User: A proline at the start of a helix marks this site on the CheY-like chemotaxis protein of Pigmentiphaga litoralis. How does this antibody Fv meet it?

Target: MSLTPASSDPVTGLRVLVVDDHMDAAEALGILLEVFGHDVKTSFDGQQAIDTIVAWEPDLVLMDLSLPVVDGYEAGKRVQAHVASHPDFPLPYMAALSGFSGDAERERTAQCGYARHLVKPVGPDQLKAVIAEAARHRDARNASAAG

Starting Fv: VH: QVQLQESGPGLVAPSQSLSITCTVSGFELSKSIINWVRQPPGKGLEWLGMIYDNGNTAYNSALKSRLSISKDNSKSQVFLKMNSLHTDDTARYYCAREIFFVLDYWGQGTTVTVSS VL: DIVLTQSPASLSASVGETVTITCRASGNLWIPSAWYQQKQGKSPQLLVYYTKLLADGVPSRFSGSGSGTQYSLKINSLQPDDFGSYYCQHYDGAVTFGGGTKLEIK

The two are predicted to dock like this:
């Protein structure tokens, strides 16, 4: 019999990385997530995002795909390469923020290592869902580490 | 420096159409969400609708049949069109930028009077 | 749909007084409330967002609070420029404003 923790409380306490080169957007979303009770960092390009993921080990990464220098597609690939070469590195829940909704775009983001594809503009329901998904992802990894 | 500025016709006859242009600067319209809000004289704020960064729109359900919002990213302009005007449509019309569920910058507004 | 009821609709106060404006939602707000200030003859401006955070340039005598269905805007030590109208806001795929509170000099 597996343990089934009762959880009726709002999700809090995630380490969330927000990545968007539109600094106002990154800061606003970061502040909103802090109000929800999460620990948040922001990055404004794909290289900063990769560096922060490696050093800070977030639970959730919200990655805009249209980034300068290293775009979100390439950043996703590099994170997956890092995870593949570092067995003890905890895989973050990777969510892509995309202006495109078609099946081809969803497949492209999946091939770049994104577990979740959010179509911009990200609404309250999408944000609530991705937070819950990330919490389940973290809890599953914590349960495995304990066992 | 984020700026929005509305330009409209001033006076319009009933049953005609209203067209207002919102010209923006200091940010990329193609990555932004713009809302339209109006305020009749001496009254409160009424949300009209929005246009998303991808060009999709949402409208106040009570006004939806008369409203159209569009944009031209290359000109940094957003357009509001309202058909079948009534005198009750007399108001100051605003465009405002949305960032994560709040309207952080507003234009100065333009007054439209619907009168014969 | 969520309905926002502001009270009072109108309020008279003197410079230096402290006032509180309330906004009641017909259901719990998952996206925290925002407040807009409209000074006499001007366009609205974002004042408070996400319940309690002050927009850039807003003095600390303004404060927002609340949760669930009850939200408040408090203005300490009223200044002449604070007179005007105040609107609360909810967001859920559409923007909803409260009916407004007109704050007038006594």
């Amino acid at each position: 019999m597996s343990l089934t923790p009762a959880s009726s409380d709002p999700v809090t306490g995630l380490r969330v990385l927000v990545v968007d080169d539109h600094m106002d957007a990154a800061e606003a979303l970061g502040i909103l997530l802090e109000v929800f009770g999460h620990d948040v960092k922001t990055s404004f390009d794909g290289q900063q995002a990769i560096d922060t993921i490696v050093a800070w080990e977030p639970d959730l990464v919200l990655m805009d795909l249209s980034l300068p220098v290293v775009d979100g597609y390439e950043a996703g690939k590099r994170v997956q390469a890092h995870v593949a070469s570092h067995p003890d590195f905890p895989l973050p829940y990777m969510a892509a923020l995309s202006g495109f909704s078609g099946d081809a775009e969803r497949e492209r983001t999946a091939q770049c290592g994104y577990a979740r594809h959010l179509v911009k503009p990200v609404g309250p329901d999408q944000l609530k869902a991705v937070i819950a998904e990330a919490a389940r992802h973290r809890d599953a990894r914590n349960a495995s580490a304990a066992g | 420096q984020v700026q929005l500025q509305e330009s409209g016709p001033g006076l319009v006859a009933p049953s005609q159409s209203l067209s207002i242009t919102c010209t923006v600067s200091g940010f990329e319209l193609s990555k932004s969400i713009i809302n339209w809000v109006r305020q009749p004289p001496g009254k409160g704020l009424e949300w009209l609708g929005m246009i998303y960064d991808n060009g999709n729109t949402a409208y106040n359900s009570a006004l939806k049949s008369r409203l159209s919002i569009s944009k031209d990213n290359s000109k940094s302009q957003v357009f509001l069109k309202m058909n079948s005007l009534h005198t009750d449509d007399t108001a100051r019309y605003y465009c405002a930028r949305e960032i994560f569920f709040v309207l952080d910058y507003w234009g100065q507004g333009t007054t439209v009077t619907v009168s014969s | 749909d969520i309905v926002l009821t502001q009270s009072p609709a109108s309020l008279s106060a003197s410079v230096g007084e402290t006032v509180t404006i309330t906004c009641r939602a017909s259901g719990n707000l998952w996206i925290p409330s925002a407040w807009y200030q409209q000074k006499q003859g001007k366009s609205p401006q974002l004042l408070v967002y996400y319940t309690k955070l002050l927009a850039d340039g807003v003095p600390s005598r303004f404060s927002g609070s609340g949760s669930g269905t009850q939200y408040s805007l408090k203005i300490n030590s009223l200044q002449p420029d604070d007179f005007g109208s105040y609107y609360c806001q909810h967001y859920d795929g559409a923007v909803t404003f409260g009916g407004g509170t007109k704050l007038e000099i006594k």

Advisor: That proline, target P124, sits among heavy F101 and light W30, I31 and Y91. Antibody residues are labelled heavy or light, and numbering is sequential along each chain. All structures and outcomes here are predicted, not measured.

User: Heavy R97 forms a salt bridge with target D24, and heavy F101 contacts target L32, G123 and P124. Do heavy R97->L and F101->W leave binding unchanged?

Advisor: No, predicted binding drops sharply, and no reliable pose emerges. Lost charge pairing or the bulkier ring could be responsible.

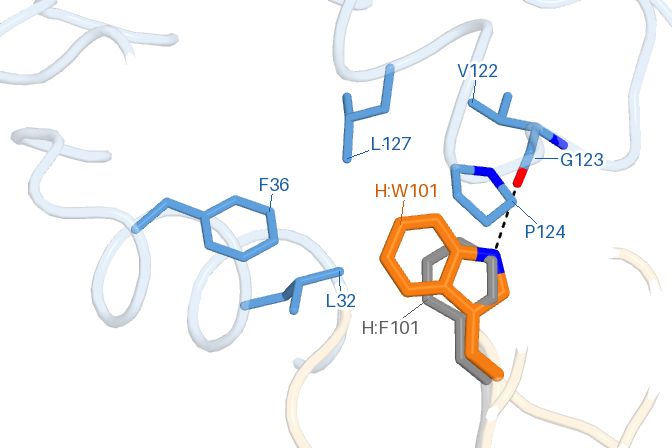
Heavy F101->W, old side chain gray and new orange, with target L32, P124 and their neighbours in blue. Each close-up shows one of several predicted models, with close polar atoms joined by dashes; the discussion ignores those that don't recur across predictions.

User: Heavy S32 grazes target H22, while light D92 has no consistent contact. Do heavy S32->K and light D92->N make the association less stable?

Advisor: Yes, the modelled association weakens. Heavy K32 pairs with target D24, heavy K31 shifts from target D21 to H22, and light N92 stays unengaged. Adjacent lysines may unsettle the loop.

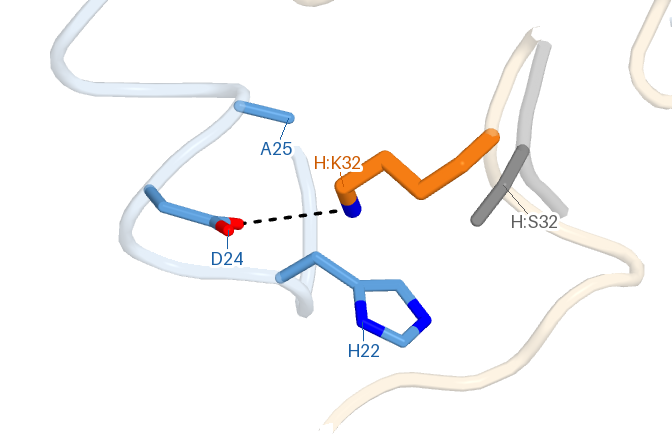
Heavy S32->K beside target H22, D24 and A25.

User: Light Y49, in the framework, brushes target I31. Say whether Y49->D hurts or helps.

Advisor: Neither, in the prediction, so the incumbent stays. The aspartate finds no lasting partner. Heavy K31 loses target D21 and light P32 loses target L32, suggesting both contacts are dispensable.

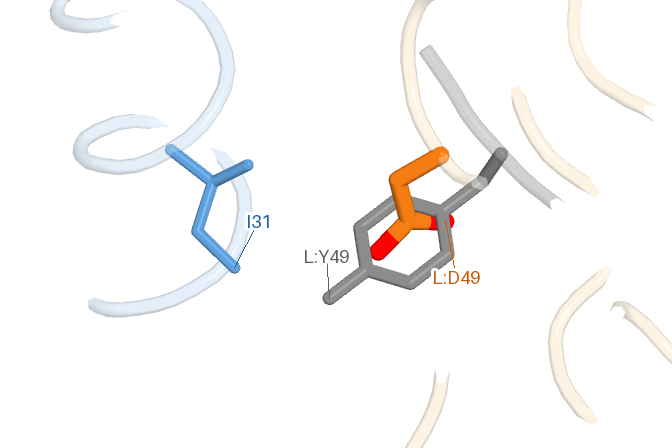
Light Y49->D beside target I31.

User: Heavy Y52 rests on target P121, and light W30 spans target F36, P124, L127 and K128. Do heavy Y52->H and light W30->A push affinity up or down?

Advisor: Down, as computed. The histidine keeps target P121, but alanine only skims target F36 and P124. Losing tryptophan's broad nonpolar face is the likelier cause.

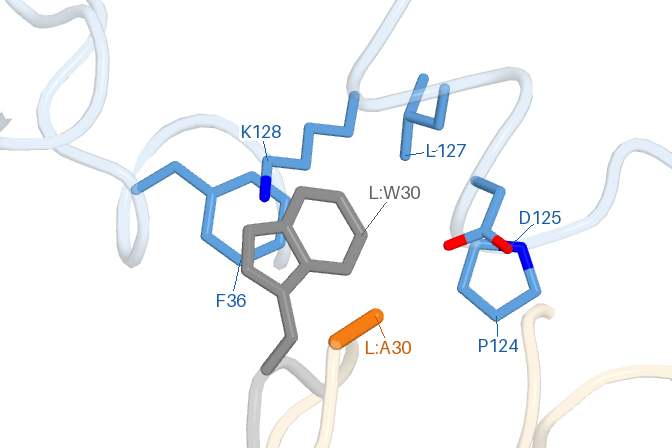
Light W30->A near target F36, P124, L127 and K128.

User: Heavy D53 skims target K120 and P121, and heavy I99 lies against target D24, A25 and A28. Is binding unchanged by heavy D53->Y and I99->V?

Advisor: No, predicted binding falls. Tyrosine settles against its two neighbours, while valine hardly reaches its three. Looser helix packing may outweigh the added loop contact.

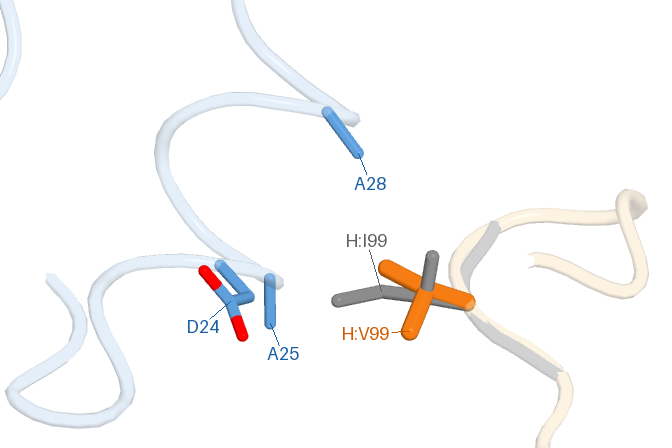
Heavy I99->V beside target D24, A25 and A28.

User: Light Y50, in CDR-L2, covers target I31 and L32. Does Y50->V destabilize the association?

Advisor: Yes, the modelled complex is far less stable. Valine meets target L32 and V35, and light P32 loses target L32. A short branch probably cannot replace the ring across this helix.

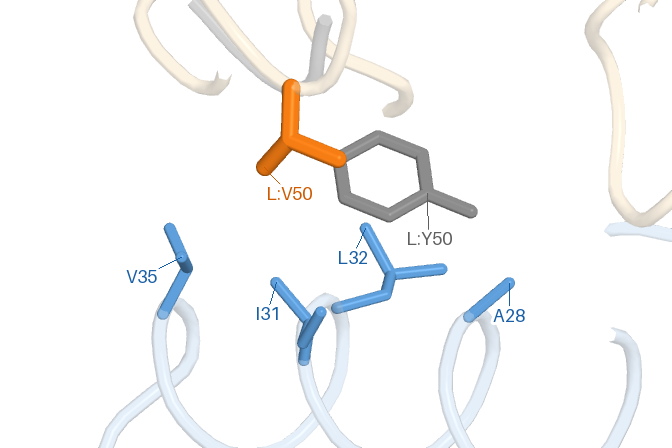
Light Y50->V near target I31, L32 and V35.

User: Heavy I33 contacts target P121, and light D92 lacks a regular partner. Do heavy I33->Y and light D92->W hurt or help?

Advisor: They hurt predicted binding. Tyrosine keeps target P121, and tryptophan stays unengaged. Heavy N54 and light Y50 gain hydrogen bonds to the target backbone at G99 and A28, respectively, so the contacts don't explain the decline.

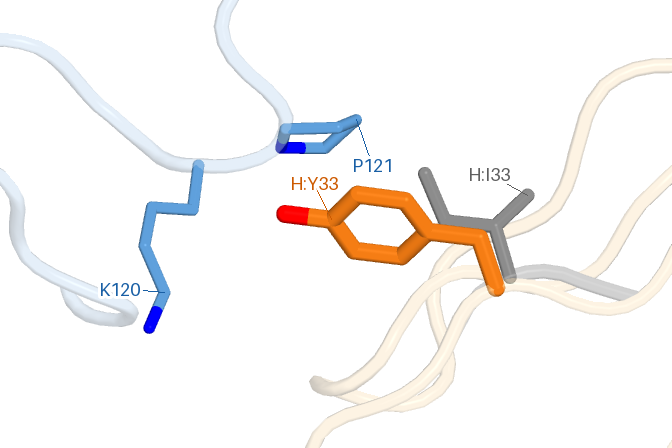
Heavy I33->Y beside target K120 and P121.

User: Light W30 covers the patch around target F36 and P124, and light Y50 meets target I31 and L32. Which way do light W30->M and Y50->F push affinity?

Advisor: Far down, by prediction, with no dependable pose. Removing both the indole and the hydroxyl may weaken two anchors at once.

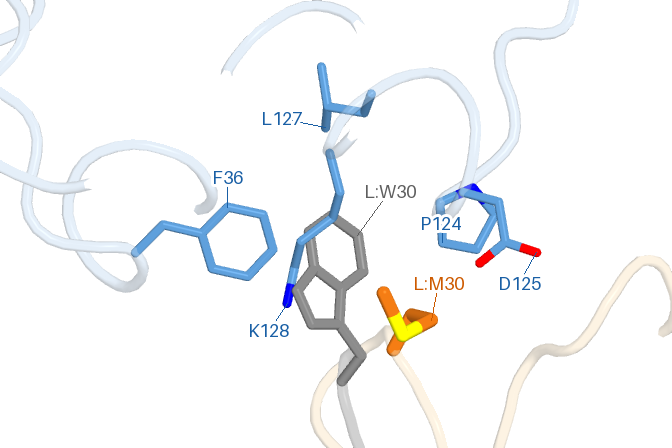
Light W30->M near target F36, P124, L127 and K128.

User: Heavy F101 and light Y50 share target L32 as a partner. Do heavy F101->W and light Y50->V leave binding unchanged?

Advisor: No, computed binding falls steeply, and the placement is uncertain. The valine swap is very damaging alone, so tryptophan's share is unclear.

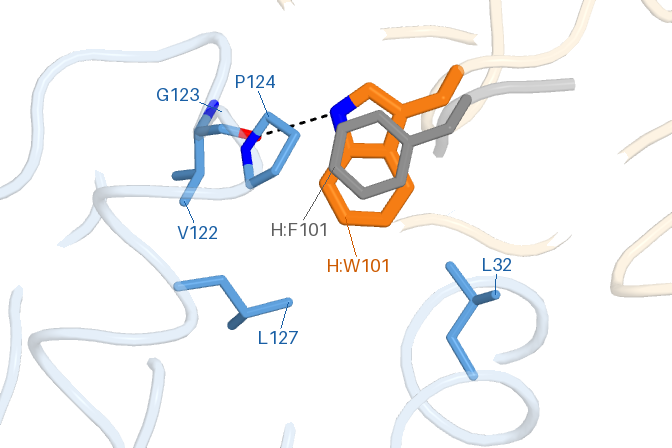
Heavy F101->W near target L32, G123 and P124.

User: Does light Y50->E, replacing the ring over target I31 and L32, make the association less stable?

Advisor: Yes, predicted stability is much lower, and no convincing pose appears. Glutamate probably both sacrifices packing and pays to shed water beside nonpolar side chains.

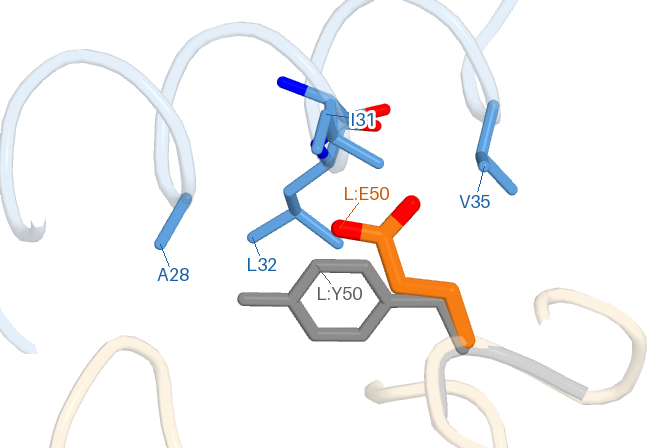
Light Y50->E laid onto the incumbent's pose, near target I31, L32 and V35.

User: Heavy Y52 touches target P121, and light Y50 touches target I31 and L32. Say whether heavy Y52->F with light Y50->F hurts or helps.

Advisor: It hurts modelled binding. Both rings keep their partners, so the contacts offer no explanation, though at least one hydroxyl seems to matter.

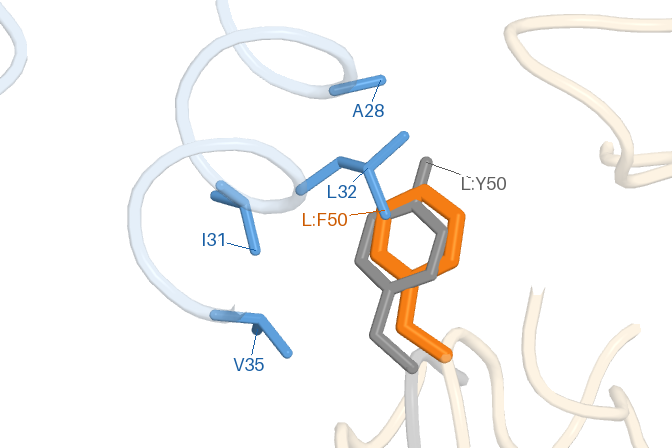
Light Y50->F near target A28, I31 and L32.

User: Heavy I33 meets target P121, and heavy F100 lies along target A25, A28 and L29. In your opinion, do heavy I33->L and F100->S move affinity up or down?

Advisor: Neither direction, the prediction suggests, and the incumbent stays. Leucine keeps target P121. Serine contacts target A28 and hydrogen-bonds to the backbone of target L29, perhaps offsetting the lost ring.

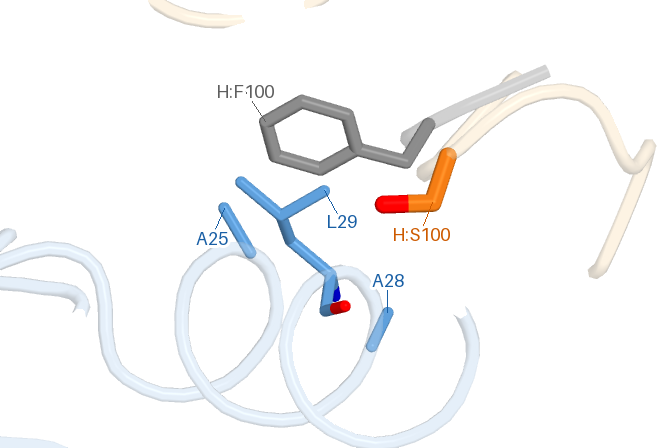
Heavy F100->S beside target A25, A28 and L29.

User: Heavy N54 hydrogen-bonds to the backbone of target K120, and heavy I99 contacts target D24, A25 and A28. Do heavy N54->D and I99->N leave binding unchanged?

Advisor: Yes, predicted binding is about the same, and neither is kept. Aspartate only grazes target G99 and K120, while asparagine bonds to the backbone of target D24. One hydrogen bond may compensate for the other.

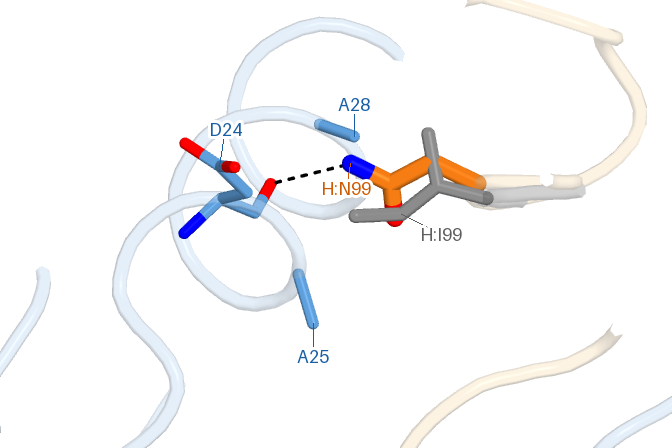
Heavy I99->N beside target D24, A25 and A28.

User: Heavy F101 sits against target L32, G123 and P124, and light Y49 brushes target I31. Do heavy F101->A and light Y49->L destabilize the association?

Advisor: Yes, severely in the prediction, leaving no trustworthy pose. Since light position 49 tolerates aspartate, losing the heavy-chain ring is the likelier cause.

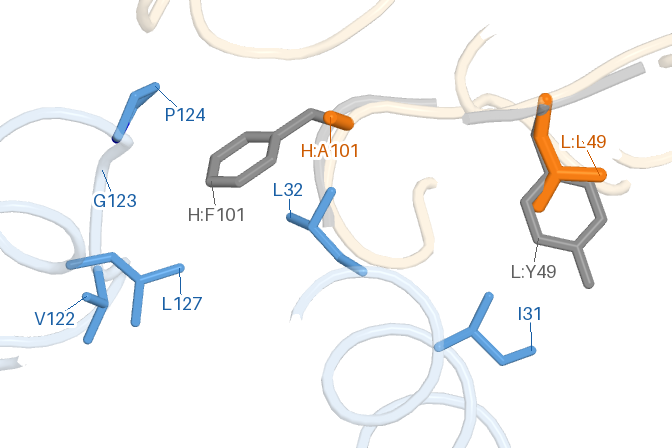
Heavy F101->A and light Y49->L near target I31, L32 and P124.

User: Heavy F100, in CDR-H3, contacts target A25, A28 and L29. Does F100->I hurt or help?

Advisor: It helps predicted binding, and this design becomes the incumbent. Isoleucine lies against target A28, L29 and L32. Its compact, branched shape probably fits this nonpolar helix face better than a flat ring.

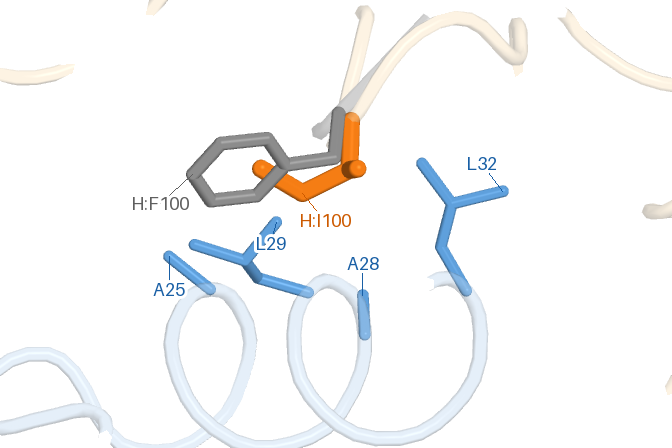
Heavy F100->I beside target A25, A28, L29 and L32.

User: Heavy F101 now contacts target L32, G123, P124 and L127, while light L53 grazes target I31 and V35. Do heavy F101->Y and light L53->K push affinity up or down?

Advisor: Up, as computed, and both swaps join the incumbent. Tyrosine keeps target L32, G123 and P124 and hydrogen-bonds to the backbone of target V122. Lysine lies along target I31 and V35, presumably using its hydrocarbon stem. Either gain might outweigh heavy I100 losing target L32.

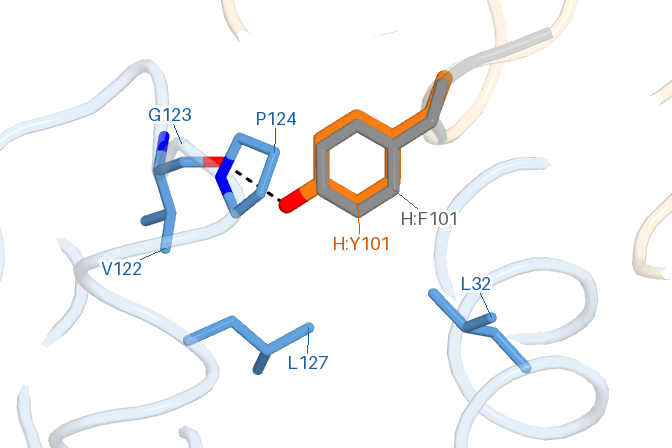
Heavy F101->Y near target L32, V122, G123 and P124.

User: Heavy S32 skims target H22, and heavy D53 skims target K120. Do heavy S32->N and D53->E leave binding unchanged?

Advisor: No, predicted binding rises, and both are kept. Asparagine rests against target H22 and hydrogen-bonds to it, while glutamate only brushes target K120 and P121. A neutral amide may suit the histidine better than serine or lysine does, though neither swap is tried alone.

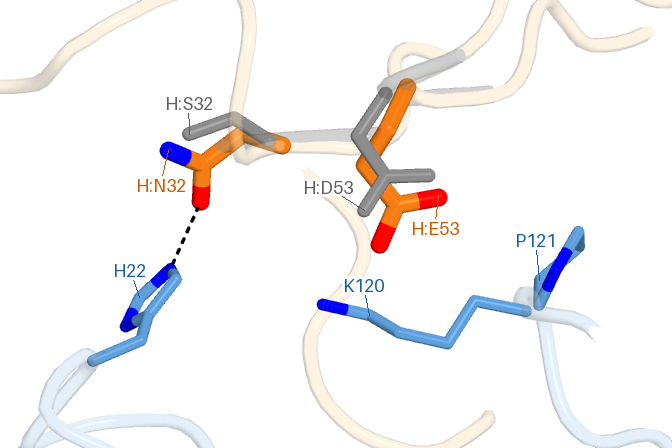
Heavy S32->N and D53->E near target H22, K120 and P121.

User: Which design is best overall?

Advisor: The one carrying heavy S32->N, D53->E, F100->I and F101->Y with light L53->K. It is predicted to bind far better than the start, with a confidently modelled interface.

Its sequence: VH: QVQLQESGPGLVAPSQSLSITCTVSGFELSKNIINWVRQPPGKGLEWLGMIYENGNTAYNSALKSRLSISKDNSKSQVFLKMNSLHTDDTARYYCAREIIYVLDYWGQGTTVTVSS VL: DIVLTQSPASLSASVGETVTITCRASGNLWIPSAWYQQKQGKSPQLLVYYTKKLADGVPSRFSGSGSGTQYSLKINSLQPDDFGSYYCQHYDGAVTFGGGTKLEIK

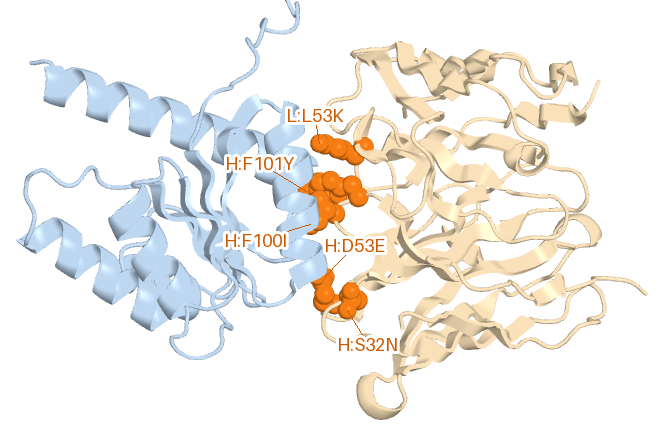
The whole complex, target pale blue and antibody pale orange, with side chains changed from the start as orange spheres.

User: What does this target want from a binder?

Advisor: The predictions favor aromatic cover for its nonpolar surface: light W30 over target F36 and P124, light Y50 over target I31 and L32, and heavy Y101 between target L32 and P124, where a hydroxyl can reach the backbone. Along target A28 and L29, they prefer isoleucine to phenylalanine at heavy 100.

Around that core, the favored design holds target P121 with heavy I33 and Y52, and pairs heavy N32 with target H22 and heavy R97 with target D24. Among these choices, only light Y50 and heavy I100 have support from single swaps.

The predictions argue against a small or acidic residue at light 50 and, less directly, against shrinking light 30 or heavy 101. Extra hydrogen bonds or salt bridges alone do not guarantee better predicted binding.